# Computed Effects of CDR Mutations in a Nanobody Against a DUF3791 Domain-Containing Protein

## The target surface beneath the nanobody

The nanobody covered a largely helical face of its target, a DUF3791 domain-containing protein from Oscillospiraceae. This face combines a nonpolar patch with acidic and amide side chains around it, and a short loop lies at one side. Every structure and every outcome described here was computed by a model, and none was measured in an experiment. Residues are numbered sequentially along each chain.

Target sequence: MDAFEYSESDVLYTQLSLFQKFMKRHSLDKMTALQLFEENEVFEILSDCCESVQLDGDGEILNDIDALLRNNGVTIE

Starting nanobody sequence: QVQLQESGGGLVQPGGSLRLSCAASGLTSVFYEVSWYRQAPGKERELVATTLSSGSRPQYADSVKGRFTISRDNAKNTVSLQMNSLKPEDTAVYYCNLIQFKGGKNEEYWGQGTQVTVSS

In the starting model, CDR1 supplied the nonpolar center. The binder's Phe31 lay against the target's Ile45, Leu46, Ile61, Asp64 and Ile65, while Val30 met Ile45 and Cys49. CDR2 worked around the target's loop residue Glu41: Leu52 rested against it, Ser54 hydrogen-bonded to it, and Arg57 contacted it while also hydrogen-bonding to the backbone of Glu39. In CDR3, Phe101 contacted the target's Ala67, Leu68 and Asn71. Nearby, the backbone of Gly103 hydrogen-bonded to Asp64, Asn106 hydrogen-bonded to Asn71, and Lys102 formed a salt bridge with Asp56.

Each candidate below was compared with the parent, meaning the best design up to that point.

## CDR1 and CDR2 over Ile45 and Glu41

The first candidate carried F31S + L52M + S54D, and the predicted call was a large reduction in binding, so the starting design remained the parent. In that parent, Phe31 filled the nonpolar patch, Leu52 lay on Glu41, and Ser54 hydrogen-bonded to Glu41 while touching Glu44 and Ile45. The model could not place the triple mutant reliably, so no new contacts can be described. Replacing a large aromatic with a small polar residue, and adding a negative charge near two glutamates, both seem unfavorable, but the three effects cannot be separated.

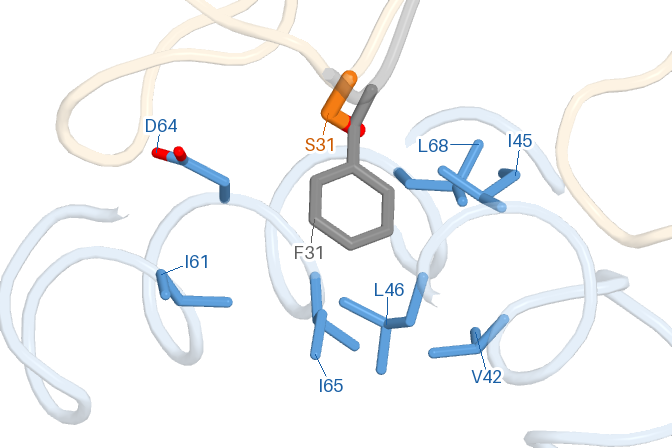
Close-up of F31S, with the variant laid onto the parent's pose: the old side chain is gray, the new one orange, and target residues Val42, Ile45, Leu46, Ile61, Asp64, Ile65 and Leu68 blue. Only one of the repeated predictions is pictured each time, with dashes for its possible hydrogen bonds; the discussion ignores those that don't recur across predictions.

The next candidate combined V30I + E33S + V34I. There was reason to expect stronger binding from the model, and this design became the parent. Ile30 kept the contacts that Val30 had made with the target's Ile45 and Cys49. Glu33 had only grazed Asn71, and Ser33 made no lasting contact; position 34 had none before or after. The listed contacts therefore do not explain the gain, and it belongs to the three mutations jointly.

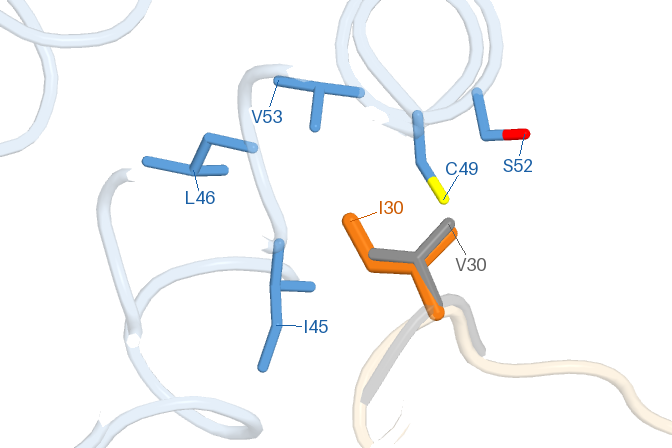
Close-up of V30I, with target residues Ile45, Leu46, Cys49, Ser52 and Val53.

The candidate with L52E was predicted to underperform the parent by a wide margin, and it was not carried forward. Leu52 in CDR2 had been touching both Glu41 and Leu68 of the target. Glu52 stayed against Glu41 but lost Leu68. A charged side chain was probably a poor substitute for a nonpolar one at this spot.

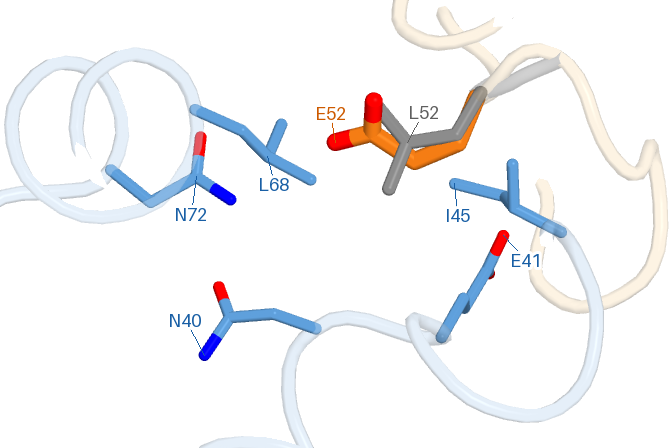
Close-up of L52E, with target residues Asn40, Glu41, Ile45, Leu68 and Asn72.

## CDR3 beside Ala67 and CDR1 beside Cys49

For K105M, the summary was a neutral change in predicted binding, and the parent was retained. Lys105 sits in CDR3, where it made only slight contact with the target's Ala67. Met105 did the same. Exchanging a positive charge for a nonpolar side chain likely mattered little because neither residue engaged the target closely.

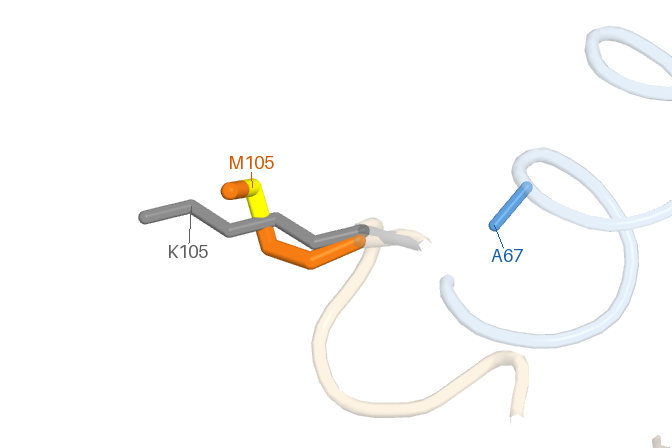
Close-up of K105M, with target residue Ala67.

With I30W in place, the complex was predicted to be much less stable than the parent, which stayed unchanged. Ile30 had contacted Ile45 and Cys49. Trp30 kept Cys49, lost Ile45, and gained both contact and a hydrogen bond with Ser52. That new polar interaction did not compensate in the prediction, and the bulk of tryptophan was probably too great for a site that had held isoleucine.

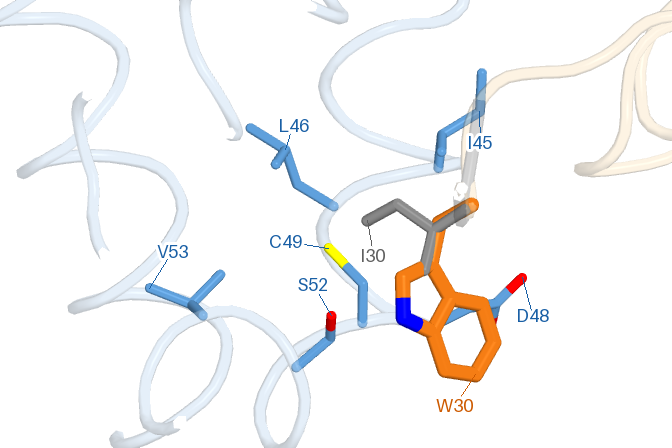
Close-up of I30W, with target residues Ile45, Leu46, Asp48, Cys49, Ser52 and Val53.

The modelled effect of G104N on target engagement was comparable to the parent, so the mutation was not adopted. Gly104 in CDR3 had lightly touched the target's Asn63, Asp64 and Ala67, whereas Asn104 made only slight contact with Arg70. Elsewhere, the binder's Ser29 gained a hydrogen bond to Asp64 and Lys102 a salt bridge with the same residue. These additions brought no predicted advantage, and the contacts alone do not show why.

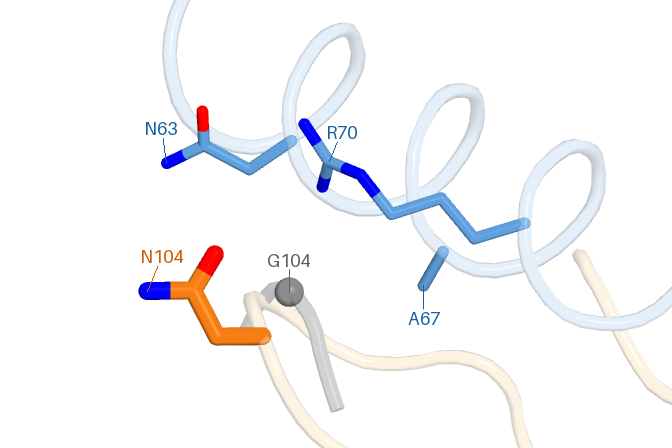
Close-up of G104N, with target residues Asn63, Ala67 and Arg70.

## The CDR1 aromatic position and its neighbors

F31W was examined next, and the predicted call was enhanced binding; this candidate became the parent. Phe31 had already covered Ile45, Leu46, Ile61, Asp64 and Ile65. Trp31 kept all five and added the target's Val42 and Leu68. New backbone hydrogen bonds also appeared, from Ser54 and Gly55 to Glu41 and from Gly104 to Asp64. The larger aromatic surface probably suited this broad, mostly nonpolar patch.

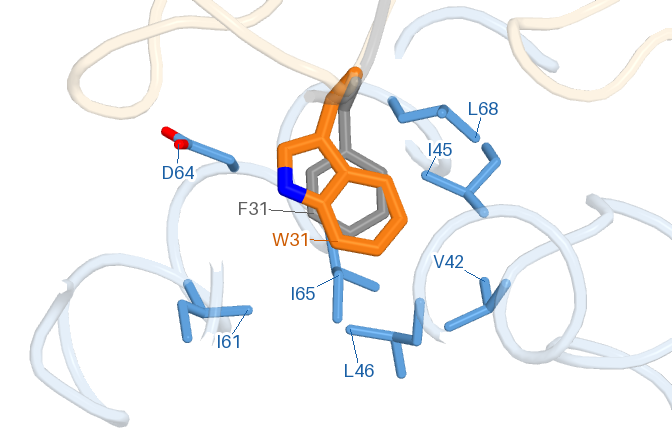
Close-up of F31W, with target residues Val42, Ile45, Leu46, Ile61, Asp64, Ile65 and Leu68.

For S54Y, there was reason to expect weaker binding in the model, and the parent was kept. Ser54 had hydrogen-bonded to Glu41 through both its backbone and its side chain, while touching Glu44 and Ile45. Tyr54 retained the backbone bond but lost the side-chain bond and the Ile45 contact, lying instead against Glu41, Glu44 and Asp48. Ser56 gained hydrogen bonds to Glu41, yet these did not offset the change. The small serine was probably a better fit here than a bulky ring.

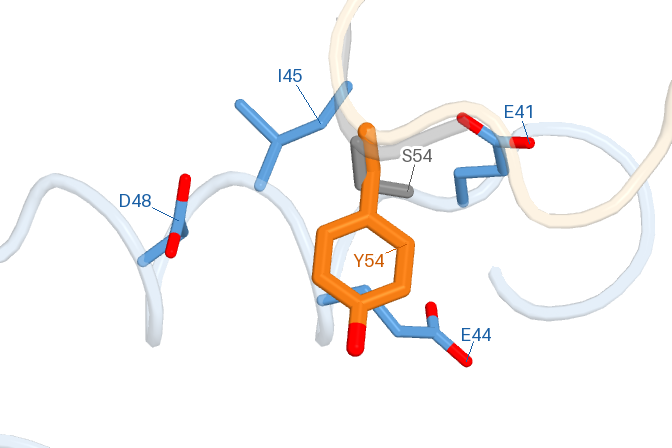
Close-up of S54Y, with target residues Glu41, Glu44, Ile45 and Asp48.

The candidate with I30P was predicted to underperform the parent and was set aside. Ile30 had bridged Ile45 and Cys49, but Pro30 reached only Cys49. The neighboring Trp31 also lost its contact with the target's Ile61. Reduced nonpolar contact is a plausible reason for the weaker prediction.

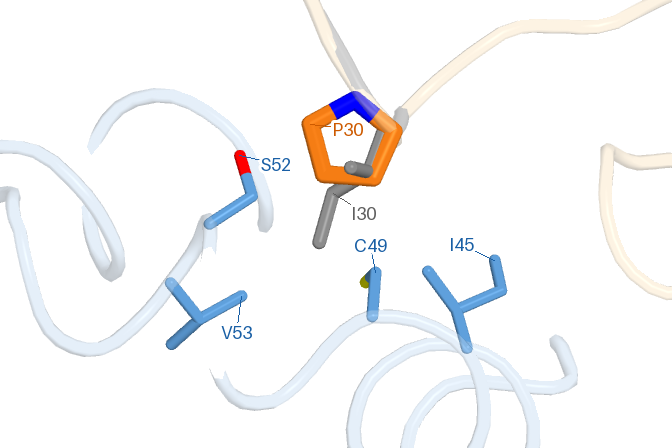
Close-up of I30P, with target residues Ile45, Cys49, Ser52 and Val53.

## CDR3 near Asp64 and CDR2 near Glu41

The summary for G104R was a large setback in predicted binding, leaving the parent as it was. Gly104 had been donating no side chain to the interface, only a backbone hydrogen bond to the target's Asp64. With Arg104, the model gave no dependable placement, so its contacts are unknown. Although arginine's charge is opposite to that of Asp64, its size was probably a burden where glycine had been.

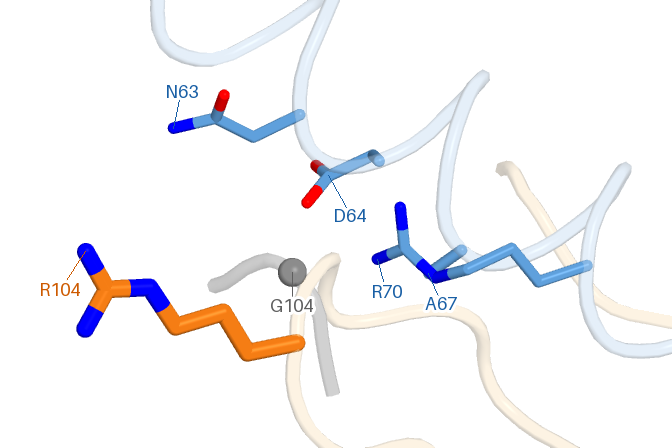
Close-up of G104R, with the variant laid onto the parent's pose and target residues Asn63, Asp64, Ala67 and Arg70.

With L52N, the complex was predicted to be far less stable than the parent, and the mutation was dropped. Leu52 had met Asn40, Glu41 and Leu68 of the target. Asn52 kept only Glu41, adding a hydrogen bond to it, and Ser56 gained another. In exchange, Ser54 lost both its backbone and side-chain hydrogen bonds to Glu41, and Gly55 lost its backbone bond. A polar side chain was probably a poor replacement for leucine's nonpolar contact with Leu68.

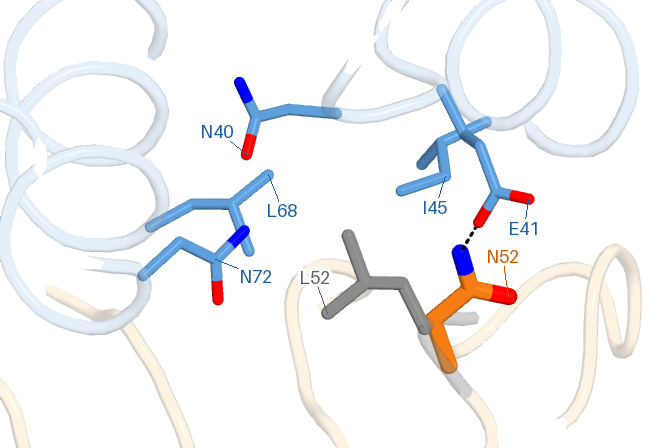
Close-up of L52N, with target residues Asn40, Glu41, Ile45, Leu68 and Asn72.

The modelled effect of F101W on target engagement was a large reduction relative to the parent, which therefore stood. Phe101 in CDR3 had been in contact with the target's Ala67, Leu68 and Asn71. The tryptophan variant had no trustworthy pose, so what became of those contacts is uncertain. Both residues are aromatic, which makes the greater size of tryptophan a possible cause.

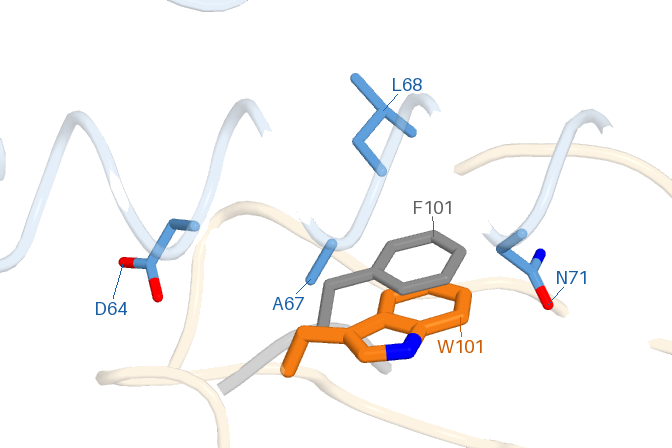
Close-up of F101W, with target residues Asp64, Ala67, Leu68 and Asn71.

## CDR1 near Asn71 and the surrounding loops

S33K was examined, and the predicted call was enhanced binding; the design carrying it became the parent. Ser33 in CDR1 had no lasting contact with the target. Lys33 formed hydrogen bonds to Asn71 and Asn72, although the binder's Asn106 lost its own bond to Asn71. The longer, polar lysine probably suited these amide residues better than the short serine.

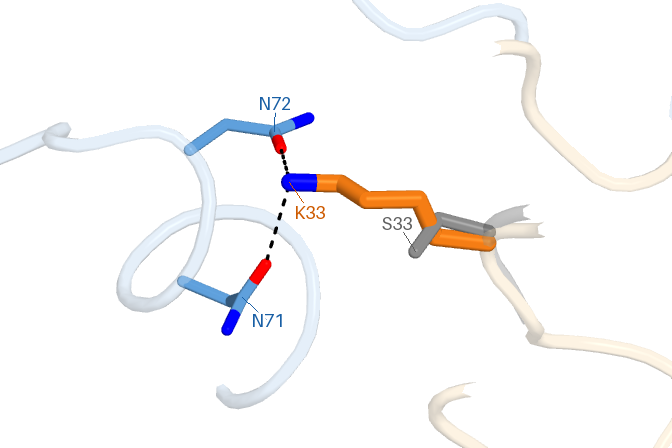
Close-up of S33K, with target residues Asn71 and Asn72.

For S53P + G55R + G104L, there was reason to expect much weaker binding from the model, and the parent was retained. Ser53 had touched the target's Ile45, Gly55 had made a backbone hydrogen bond to Glu41, and Gly104 had made one to Asp64. The triple mutant could not be positioned with confidence. Its loss cannot be assigned to any single mutation, nor explained from contacts.

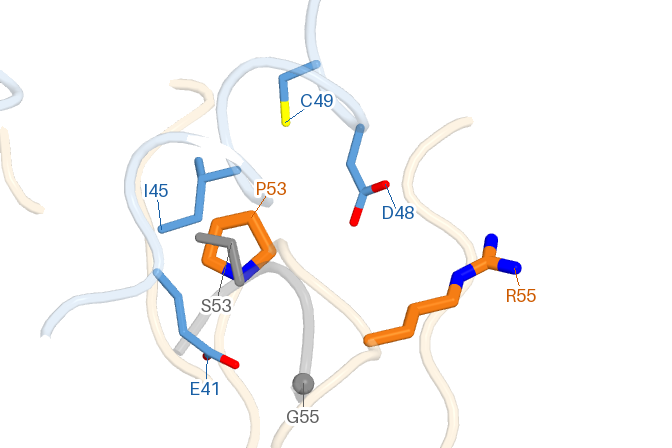
Close-up of S53P and G55R, with target residues Glu41, Ile45, Asp48 and Cys49.

The candidate with W31I was predicted to underperform the parent severely, so Trp31 stayed. Ile31 still met Ile45, Asp64, Ile65 and Leu68 but gave up Val42, Leu46 and Ile61. The effects spread into CDR2, where Leu52 lost Asn40 and Leu68, and Ser53 lost Ile45. Isoleucine is nonpolar too, so the smaller, non-aromatic side chain probably covered too little of the patch.

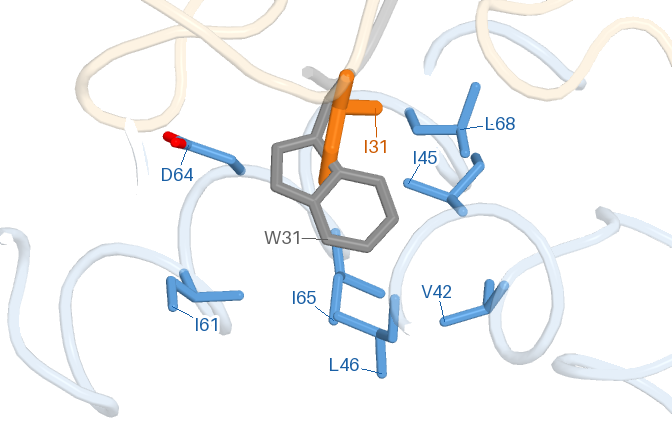
Close-up of W31I, with target residues Val42, Ile45, Leu46, Ile61, Asp64, Ile65 and Leu68.

The summary for I30A + T51I + N106H was a large setback in predicted binding, and none of the three was kept. Ile30 had touched Ile45, Cys49 and Val53, while Ala30 reached only Cys49. Thr51 lost a slight contact with Glu41, and His106 kept a light touch on Asn71 but not on Ala67. Trp31 also lost Ile61, and Leu52 lost Leu68. Alanine's small size probably contributed, but the mutations were not tested separately.

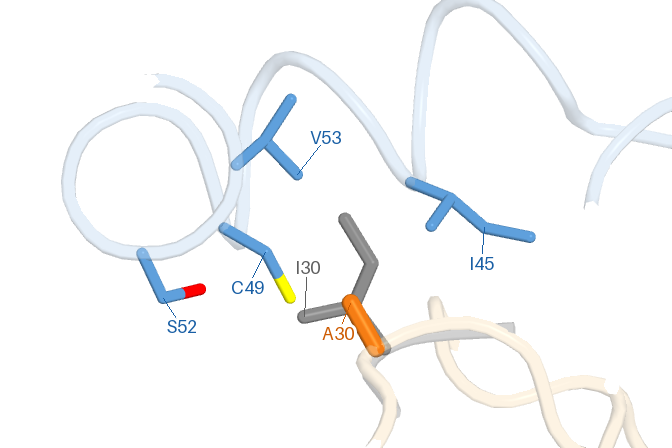
Close-up of I30A, with target residues Ile45, Cys49, Ser52 and Val53.

With G104H, the complex was predicted to be less stable than the parent, which was left unchanged. The backbone hydrogen bond from Gly104 to the target's Asp64 disappeared, and His104 made only slight contact with Asn63 and Ala67. The added side chain was probably too large to be accommodated without cost.

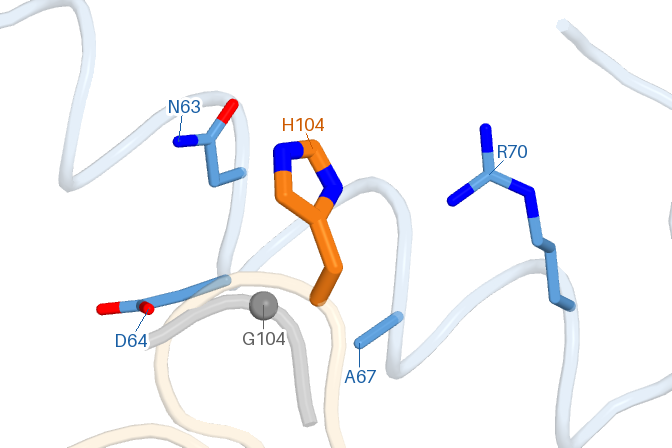
Close-up of G104H, with target residues Asn63, Asp64, Ala67 and Arg70.

The modelled effect of S54F on target engagement was a large reduction relative to the parent, and Ser54 was retained. Serine had combined backbone and side-chain hydrogen bonds to Glu41 with contacts to Glu44 and Ile45. The model offered no reliable arrangement for Phe54. Phenylalanine cannot form a side-chain hydrogen bond like serine's, which may explain part of the loss.

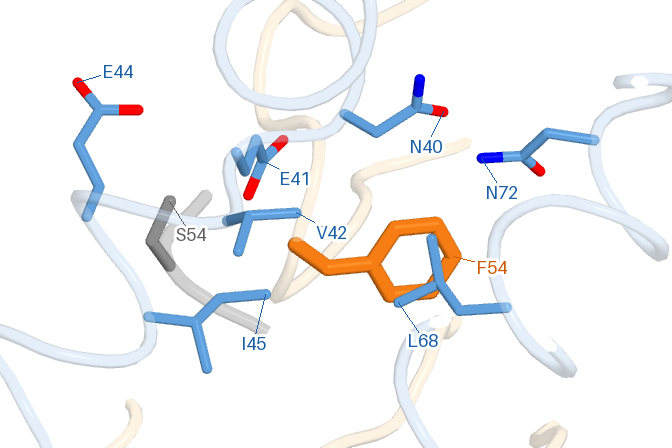
Close-up of S54F, with the variant laid onto the parent's pose and target residues Asn40, Glu41, Val42, Glu44, Ile45, Leu68 and Asn72.

## The final design

The best design overall was the candidate that introduced S33K. It differed from the starting nanobody by V30I + F31W + E33K + V34I, all in or near CDR1, and was predicted to bind far better than the start.

Final nanobody sequence: QVQLQESGGGLVQPGGSLRLSCAASGLTSIWYKISWYRQAPGKERELVATTLSSGSRPQYADSVKGRFTISRDNAKNTVSLQMNSLKPEDTAVYYCNLIQFKGGKNEEYWGQGTQVTVSS

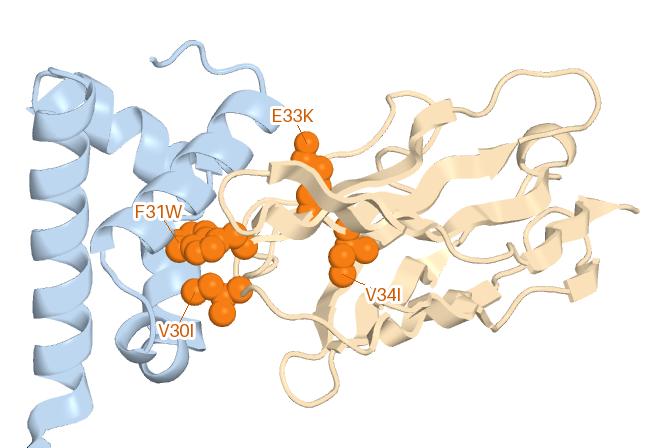
The whole final complex, with the target pale blue, the binder pale orange, and the side chains that differ from the start shown as orange spheres.

## What this surface asks of a binder

The predictions favor a large aromatic residue at binder position 31, over the target's nonpolar patch. Tryptophan was preferred to phenylalanine, and isoleucine fell far behind tryptophan. Position 30, beside Ile45 and Cys49, favors isoleucine: tryptophan and proline were each predicted to be worse. Alanine also fared badly there, but only alongside other mutations, and the gain from valine to isoleucine was likewise shared.

At position 33, a lysine able to hydrogen-bond to Asn71 and Asn72 was favored over serine. Whether removing the original glutamate helped by itself remains unresolved.

In CDR2, position 52 favors leucine, which can touch Leu68 as well as Glu41; glutamate and asparagine were both much worse. Position 54 favors a small serine that hydrogen-bonds to Glu41, and the aromatic replacements tyrosine and phenylalanine should be avoided.

In CDR3, position 101 favors phenylalanine over tryptophan, so a larger aromatic is not a general remedy. Position 104 favors glycine, particularly over histidine and arginine. Asparagine was neutral there, but it was tested before Trp31 was introduced. Position 105 appeared tolerant, with lysine and methionine predicted to perform alike.

The evidence is thinner at positions 51, 53, 55 and 106, which were changed only in combinations. Overall, the predictions favor broad aromatic cover at the center, nonpolar residues of matched size beside it, and small or hydrogen-bonding residues toward the polar edges.